Q: The target is cyanobacterial translation initiation factor IF-2, possibly just one domain: MTESDNQVPELIMVEGVIKRSQIGVGTWTLVGMGRTMEIFRAKPQEILQEGLRVRVTGRIRTDVMTAAMVGPVFEIESFQILK

The starting binder is a nanobody, numbered sequentially along its chain: EVQLVESGGGLVQAGDSLRLSCTASGRTSSIKVMAWFRQAPGKEREFVSVIKWSSGSTDYADSVRGRFSISADSAKNTVYLQMNSLKPEDTAVYYCAVLRVIVLGDLGLARYYQHWGQGTQVTVSS

Structure prediction before any mutation:
């Protein structure tokens, strides 16, 4: 690490399964690699399907609080549906 | 994008040592991880070793732990694989691979890597 890039959160890739938590008003989550993350603003809508396996790339939003409080809030920038 | 060139492969005898190099060029400032994989004929590509660019932390497949050592020269955008006590089972094409994103997961999974070199052949005869 030769310089600080604190302008935006680091880009992160995660594989996991889409699940709908019963906490709150039915929060969409990404579950994988030993963690559960809330999908920021329930987007993208294309992957909001219980049990869908995905590879997503995006950023953890530490500046966001949500009523569900299921885990870190993850803003998805791109996705690939896995079979 | 990023280009990767491996070198240092060759034909050696069991028990010999060999050092592979992989040099990255192009958009190298975003590199997060560099790794070595290998593929023997008729087998799937398998993880060998990985180094995290920022921390220097390393990991190895169990089959090479204690015999192989990965290191980096970040000024030259180059990673090295020192292979000692080579066995015929180490015969494979060795590939360098790069990640430009942080992965929350197993860095030994080839499907996560975005950029690959063309490979260098290592052949270990008995």
């Amino acid at each position: 690490m030769t310089e600080s890039d604190n302008q935006v959160p680091e880009l992160i890739m995660v594989e996991g399964v889409i699940k709908r938590s019963q906490i709150g008003v039915g929060t969409w989550t990404l579950v994988g690699m030993g963690r559960t993350m809330e999908i920021f603003r329930a987007k993208p809508q294309e992957i909001l399907q219980e049990g869908l396996r995905v590879r997503v790339t995006g950023r953890i939003r530490t500046d966001v609080m949500t009523a569900a409080m299921v885990g870190p809030v993850f803003e998805i920038e791109s996705f690939q549906i896995l079979k | 994008e990023v280009q990767l060139v491996e070198s240092g492969g060759g034909l050696v005898q069991a028990g010999d040592s060999l050092r592979l190099s992989c040099t990255a060029s192009g958009r190298t400032s975003s590199i997060k991880v560099m790794a070595w994989f290998r593929q023997a004929p008729g087998k799937e590509r398998e993880f060998v070793s990985v180094i995290k660019w920022s921390s220097g932390s390393t990991d190895y497949a169990d089959s090479v732990r204690g015999r192989f050592s990965i290191s980096a020269d970040s000024a030259k955008n180059t990673v090295y694989l020192q292979m000692n006590s080579l066995k015929p089972e180490d015969t494979a094409v060795y590939y360098c691979a790069v990640l430009r994103v942080i992965v929350l997961g197993d860095l030994g999974l080839a499907r996560y890597y975005q950029h690959w070199g063309q490979g260098t052949q290592v052949t270990v005869s008995s």

How does it sit?

A: Structures and binding effects alike are evaluated in silico, not measured. The binder's CDR3 runs along a target strand, with backbone hydrogen bonds from I102 to target L11 and M13, and from L104 to M13. Binder residues 101–104 lay hydrophobic side chains over target E10 through V14. Binder K32 and R111 form salt bridges with target E10 and E15, respectively. This design is the first template.

Q: In CDR3, L104 rests on target I12 and V14, G105 grazes M33, and Y112 contacts M13 and hydrogen-bonds to E15. Does L104I/G105L/Y112P hurt binding?

A: Yes, predicted binding falls, and no reliable pose emerges. Proline cannot supply tyrosine's hydrogen bond, which may contribute.

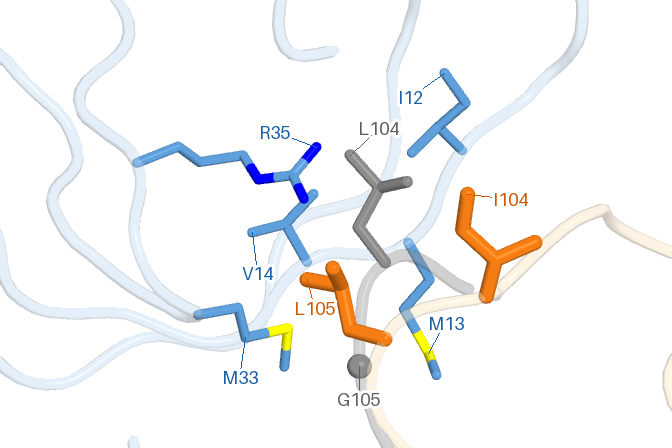
L104I/G105L overlaid on the template's pose near target I12, V14 and M33, with old side chains gray, new ones orange and target residues blue. In every panel, a dashed line is a polar contact in that particular model; only those that persist from model to model count as bonds in the text.

Q: I102 lies against target E10 and I12. Does I102Q/G105K/Y112D weaken or strengthen binding?

A: It weakens predicted binding, leaving the placement uncertain. Glutamine is a polar partner for I12, and aspartate could repel E15.

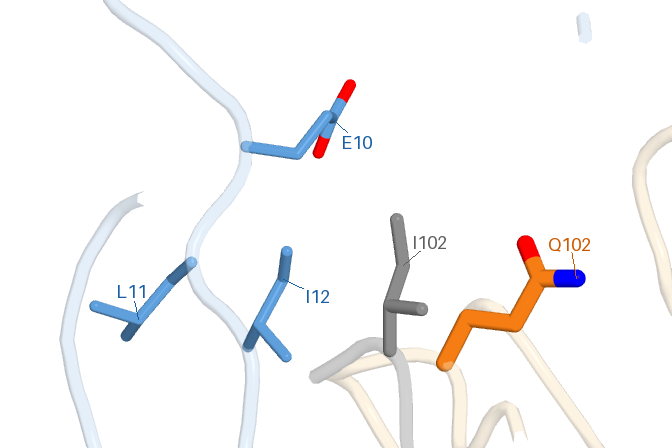
I102Q overlaid on the template's pose beside target E10, L11 and I12.

Q: The binder's W53, in CDR2, has no lasting target contact. Quick check on W53M/L104M/G105L: gain, loss, or wash?

A: A predicted loss, without a dependable pose. All three replacements are hydrophobic, and the contacts offer no clear explanation.

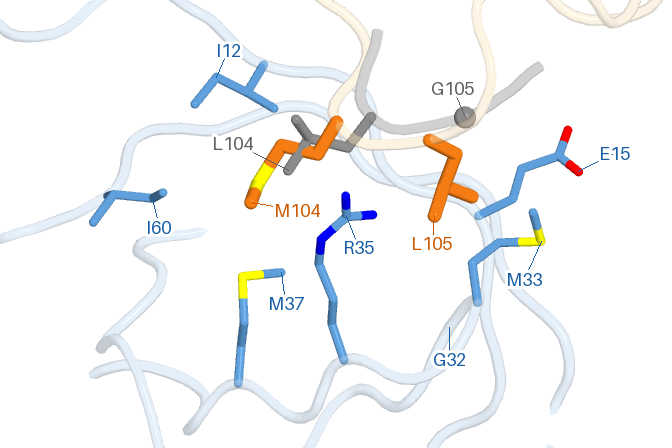
L104M/G105L near target I12, M33 and M37.

Q: Binder V33, in CDR1, makes no steady contact, V101 touches target L11, and G105 only brushes M33. What consequence does V33T/V101I/G105W have?

A: Predicted binding becomes stronger, making this the template. W105 spreads across target V14, E15, L30, V31, G32, M33, R35 and M37. I101 adds M13 and D106 reaches M33, though I102 loses its hydrogen bond to L11. Burying the broad indole ring probably helps, but its effect isn't isolated.

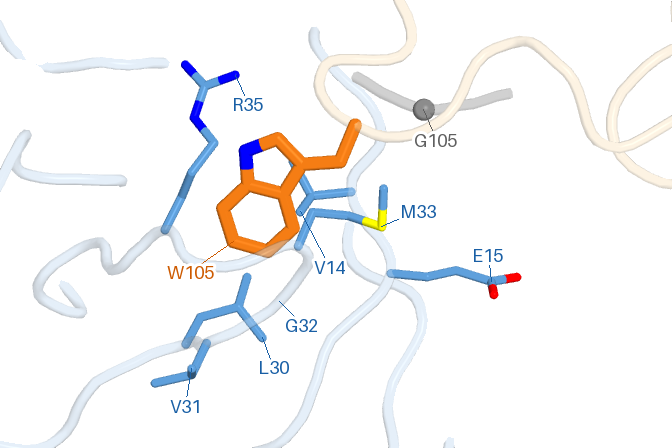
G105W among target V14, L30, M33 and R35.

Q: L104 now also touches target M37, D106 meets M33, and Y112 still holds M13 and E15. What's the verdict on L104Y/D106W/Y112G?

A: Unfavorable: much weaker predicted binding, with no trustworthy pose. Two new rings may crowd the interface while glycine removes Y112's contacts.

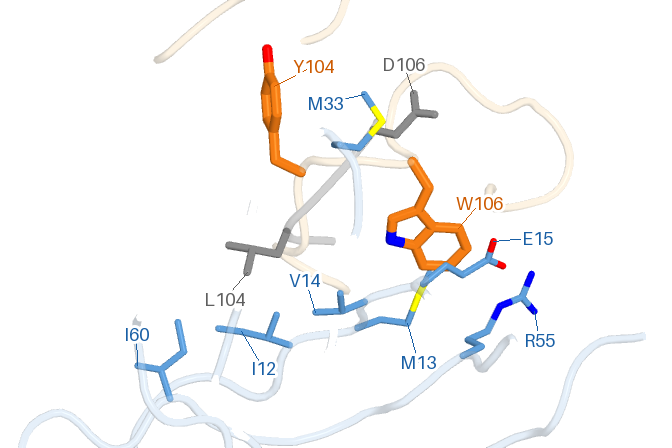
L104Y/D106W overlaid on the template's pose near target I12, V14 and M33.

Q: CDR3's R100 and Q114 make no steady contacts, while L104 bonds to target M13's backbone. Up, down, or flat for R100L/L104P/Q114N?

A: Up, in the prediction, and this becomes the template. P104 keeps target I12 and V14 but loses M37 and the hydrogen bond, since proline has no backbone NH. W105 loses E15, L30 and V31; I101 gains I12, and R111 gains a backbone hydrogen bond to R55. These mixed changes don't explain the improvement.

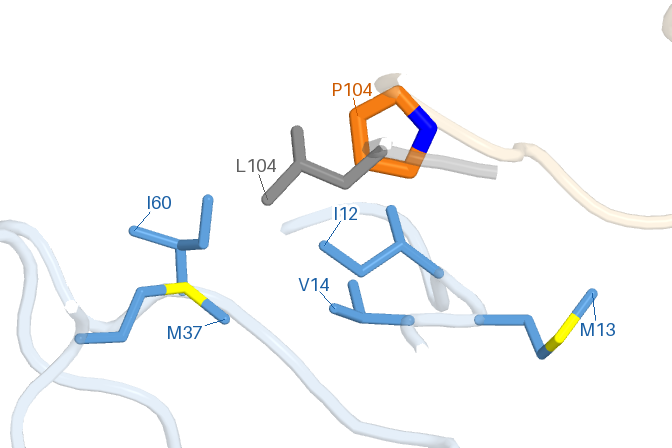
L104P beside target I12, M13 and V14.

Q: I101 covers target L11 through M13, I102 contacts E10 and I12, and R111 pairs with E15. Does I101V/I102Y/R111T hurt binding?

A: Yes, predicted binding drops sharply, and no convincing pose remains. Threonine cannot form the salt bridge, and tyrosine may be too bulky at 102.

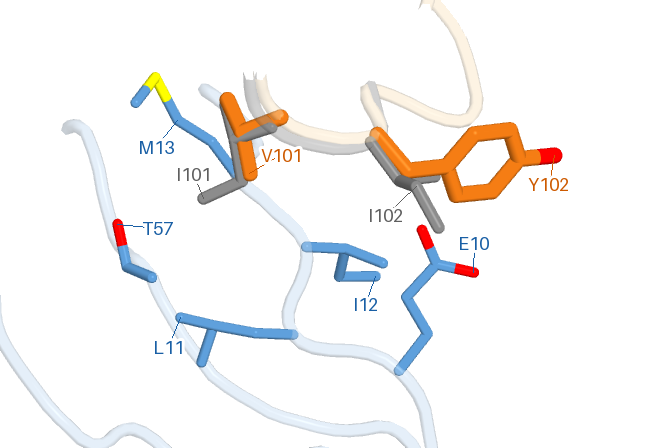
I102Y/I101V near target E10, L11, I12 and M13.

Q: V103 sits on target M13, which I101 also touches. Does I101D/V103Y/R111N weaken or strengthen binding?

A: It greatly weakens predicted binding, with the pose unresolved. Putting a charge against hydrophobic residues while removing R111's charge is plausibly costly.

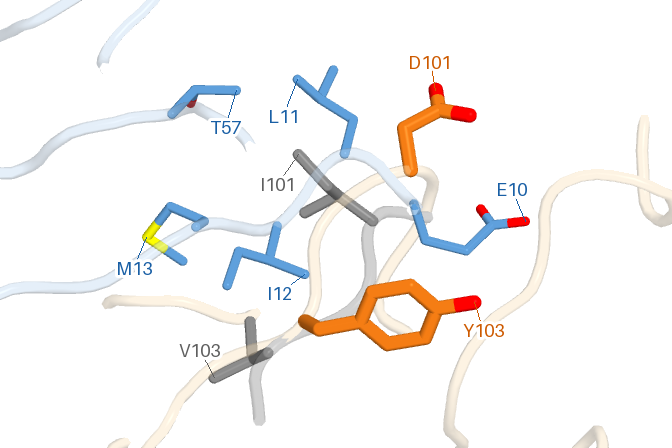
I101D/V103Y overlaid on the template's pose near target L11, I12 and M13.

Q: I102 and P104 share target I12, and D106 touches M33 and now salt-bridges R35. I102F/P104T/D106E: gain, loss, or wash?

A: A large predicted loss, with no secure placement. Glutamate preserves the charge, so altered shape or lost hydrophobic packing may matter more.

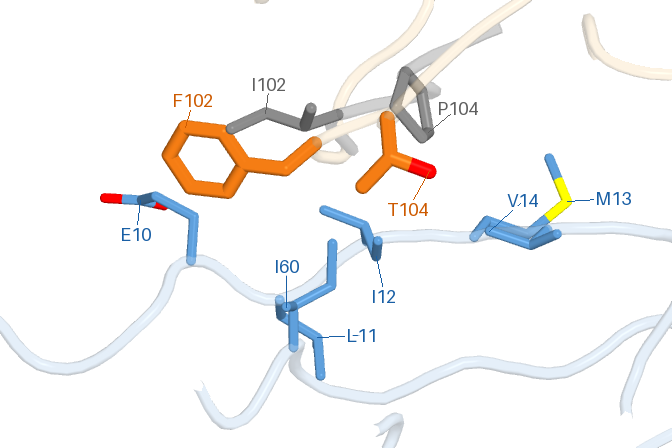
I102F/P104T overlaid on the template's pose near target E10, I12 and V14.

Q: I102, V103 and Y112 all meet target M13, I102 through its backbone. What does I102V/V103M/Y112Q do to binding?

A: Predicted binding becomes far weaker, and the pose is unreliable. Two substitutions are fairly mild, so either the fit is exacting or the tyrosine ring matters considerably.

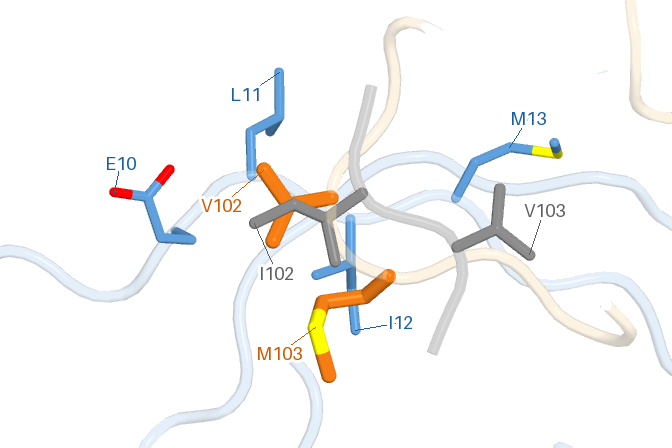
I102V/V103M overlaid on the template's pose near target I12 and M13.

Q: P104 touches target I12 and V14, while CDR3's L109 and A110 lack steady contacts. What's the verdict on P104L/L109P/A110E?

A: Favorable: much stronger predicted binding, and a new template. L104 recovers target M37 and the M13 hydrogen bond, W105 regains L30 and V31, and binder K32 pairs with E10 again. I101 loses M13, and R111 its bond to R55. Restored backbone pairing probably helps, although P109 and E110, still without steady contacts, could also shape the loop.

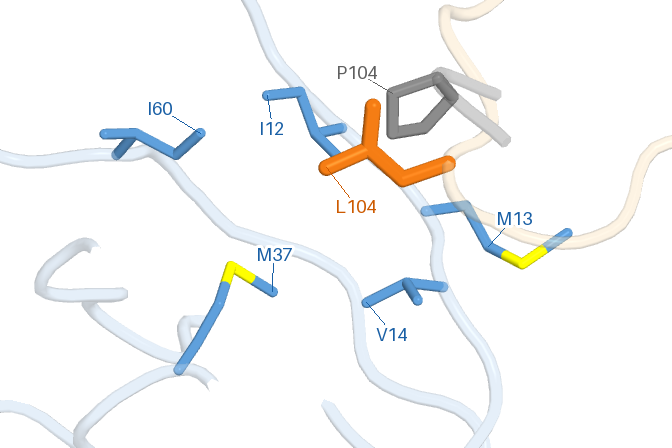
P104L beside target I12, M13, V14 and M37.

Q: I102 and L104 both bond to target M13, and Y112 contacts M13, E15 and R55. Up, down, or flat for I102L/L104F/Y112D?

A: Far down, as modelled, with no credible pose. Aspartate again puts a negative charge near E15, and the other two mutations may disturb packing around I12.

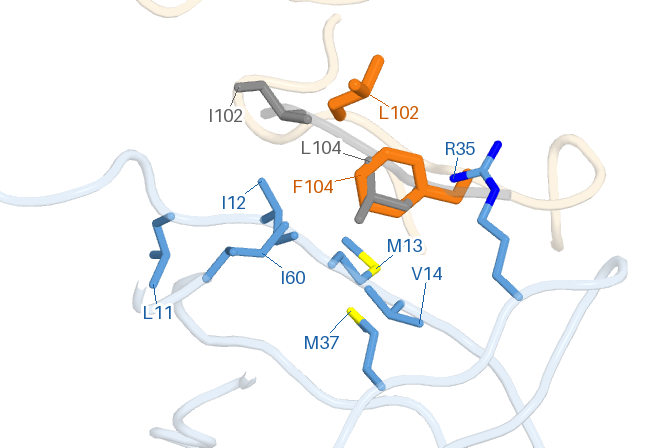
L104F/I102L near target I12, M13, V14 and M37.

Q: I101 touches target L11 and I12, L104 lies on I12, V14 and M37, and W105 covers the patch around M33. Does I101E/L104I/W105H hurt binding?

A: Yes, severely in the prediction, and the placement is doubtful. Glutamate is a poor match for L11, and histidine offers less hydrophobic surface than tryptophan.

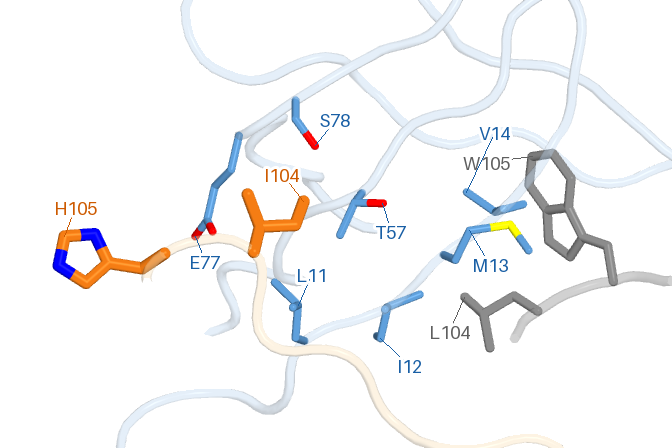
W105H/L104I overlaid on the template's pose near target I12, M13 and V14.

Q: L100 has no steady contact, unlike I101 on target L11 and I12 and W105 on its broad patch. Does L100R/I101V/W105G weaken or strengthen binding?

A: It weakens predicted binding substantially. G105 makes no lasting contact, and L104 loses target V14, M37 and its M13 hydrogen bond. V101 trades I12 for M13, I102 regains its L11 bond, V103 reaches M33 and L104 reaches R35. This suggests tryptophan also steadies its neighbor, though all three reversions could contribute.

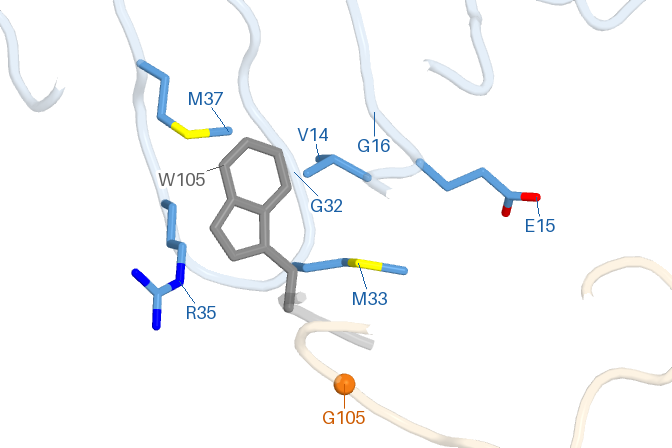
W105G near target V14, M33, R35 and M37.

Q: Binder K32 pairs with target E10, while W105 and Y112 both touch E15. K32Y/W105Q/Y112R: gain, loss, or wash?

A: A heavy predicted loss, with no well-defined pose. Arginine might pair with E15, but that apparently cannot offset removing a salt bridge and both CDR3 rings.

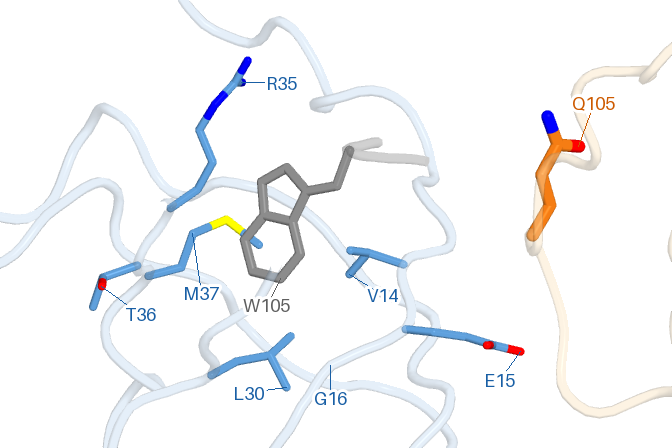
W105Q overlaid on the template's pose near target V14, L30, R35 and M37.

Q: L104 lies on target I12, V14 and M37, D106 on M33, and Y112 on M13, E15 and R55. What follows from L104F/D106G/Y112P?

A: Predicted binding becomes much weaker, with the pose uncertain. Phenylalanine may crowd the strand, while glycine and proline could alter the loop's shape.

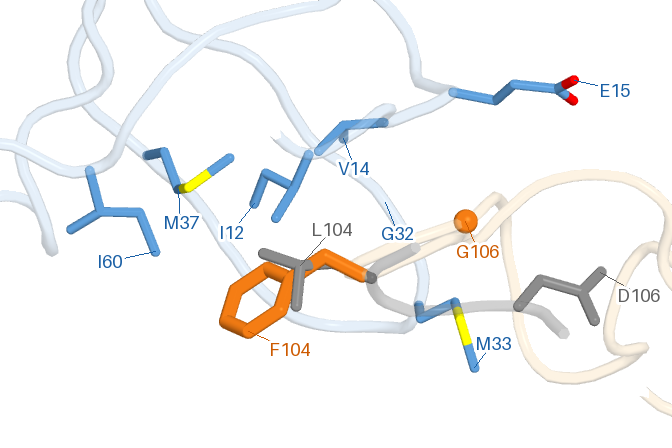
L104F/D106G near target I12, V14, M33 and M37.

Q: Which design comes out best?

A: The template established by P104L/L109P/A110E, with a confidently modelled interface and far stronger predicted binding than the start: EVQLVESGGGLVQAGDSLRLSCTASGRTSSIKTMAWFRQAPGKEREFVSVIKWSSGSTDYADSVRGRFSISADSAKNTVYLQMNSLKPEDTAVYYCAVLLIIVLWDLGPERYYNHWGQGTQVTVSS

It carries V33T/R100L/V101I/G105W/L109P/A110E/Q114N.

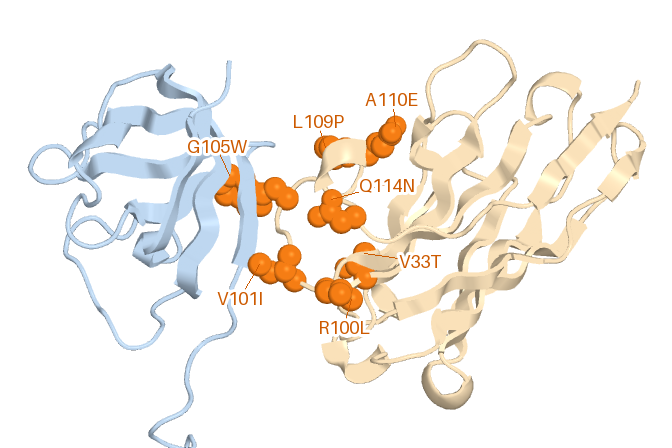
The final complex, with the target pale blue, the binder pale orange and side chains differing from the start as orange spheres.

Q: What does this target want from a binder?

A: The predictions favor a CDR3 that pairs with target M13's backbone through positions 102 and 104, with aliphatic I101, I102, V103 and L104 covering L11 through V14. Proline at 104 appears in one improved mutant, but the best has leucine. They favor a large aromatic at 105, where tryptophan spans target V14, L30 through M33, R35 and M37, with D106 alongside M33. At the edges, they favor positive K32 and R111 opposite target E10 and E15, and Y112 packing on M13 while hydrogen-bonding to E15.

They disfavor acidic residues at 101, aromatics at 102 through 104, shrinking W105 and replacing Y112. Even conservative swaps at 102 appear only in mutants predicted to bind worse. Because every mutant combines mutations, these preferences remain inferences about the individual positions.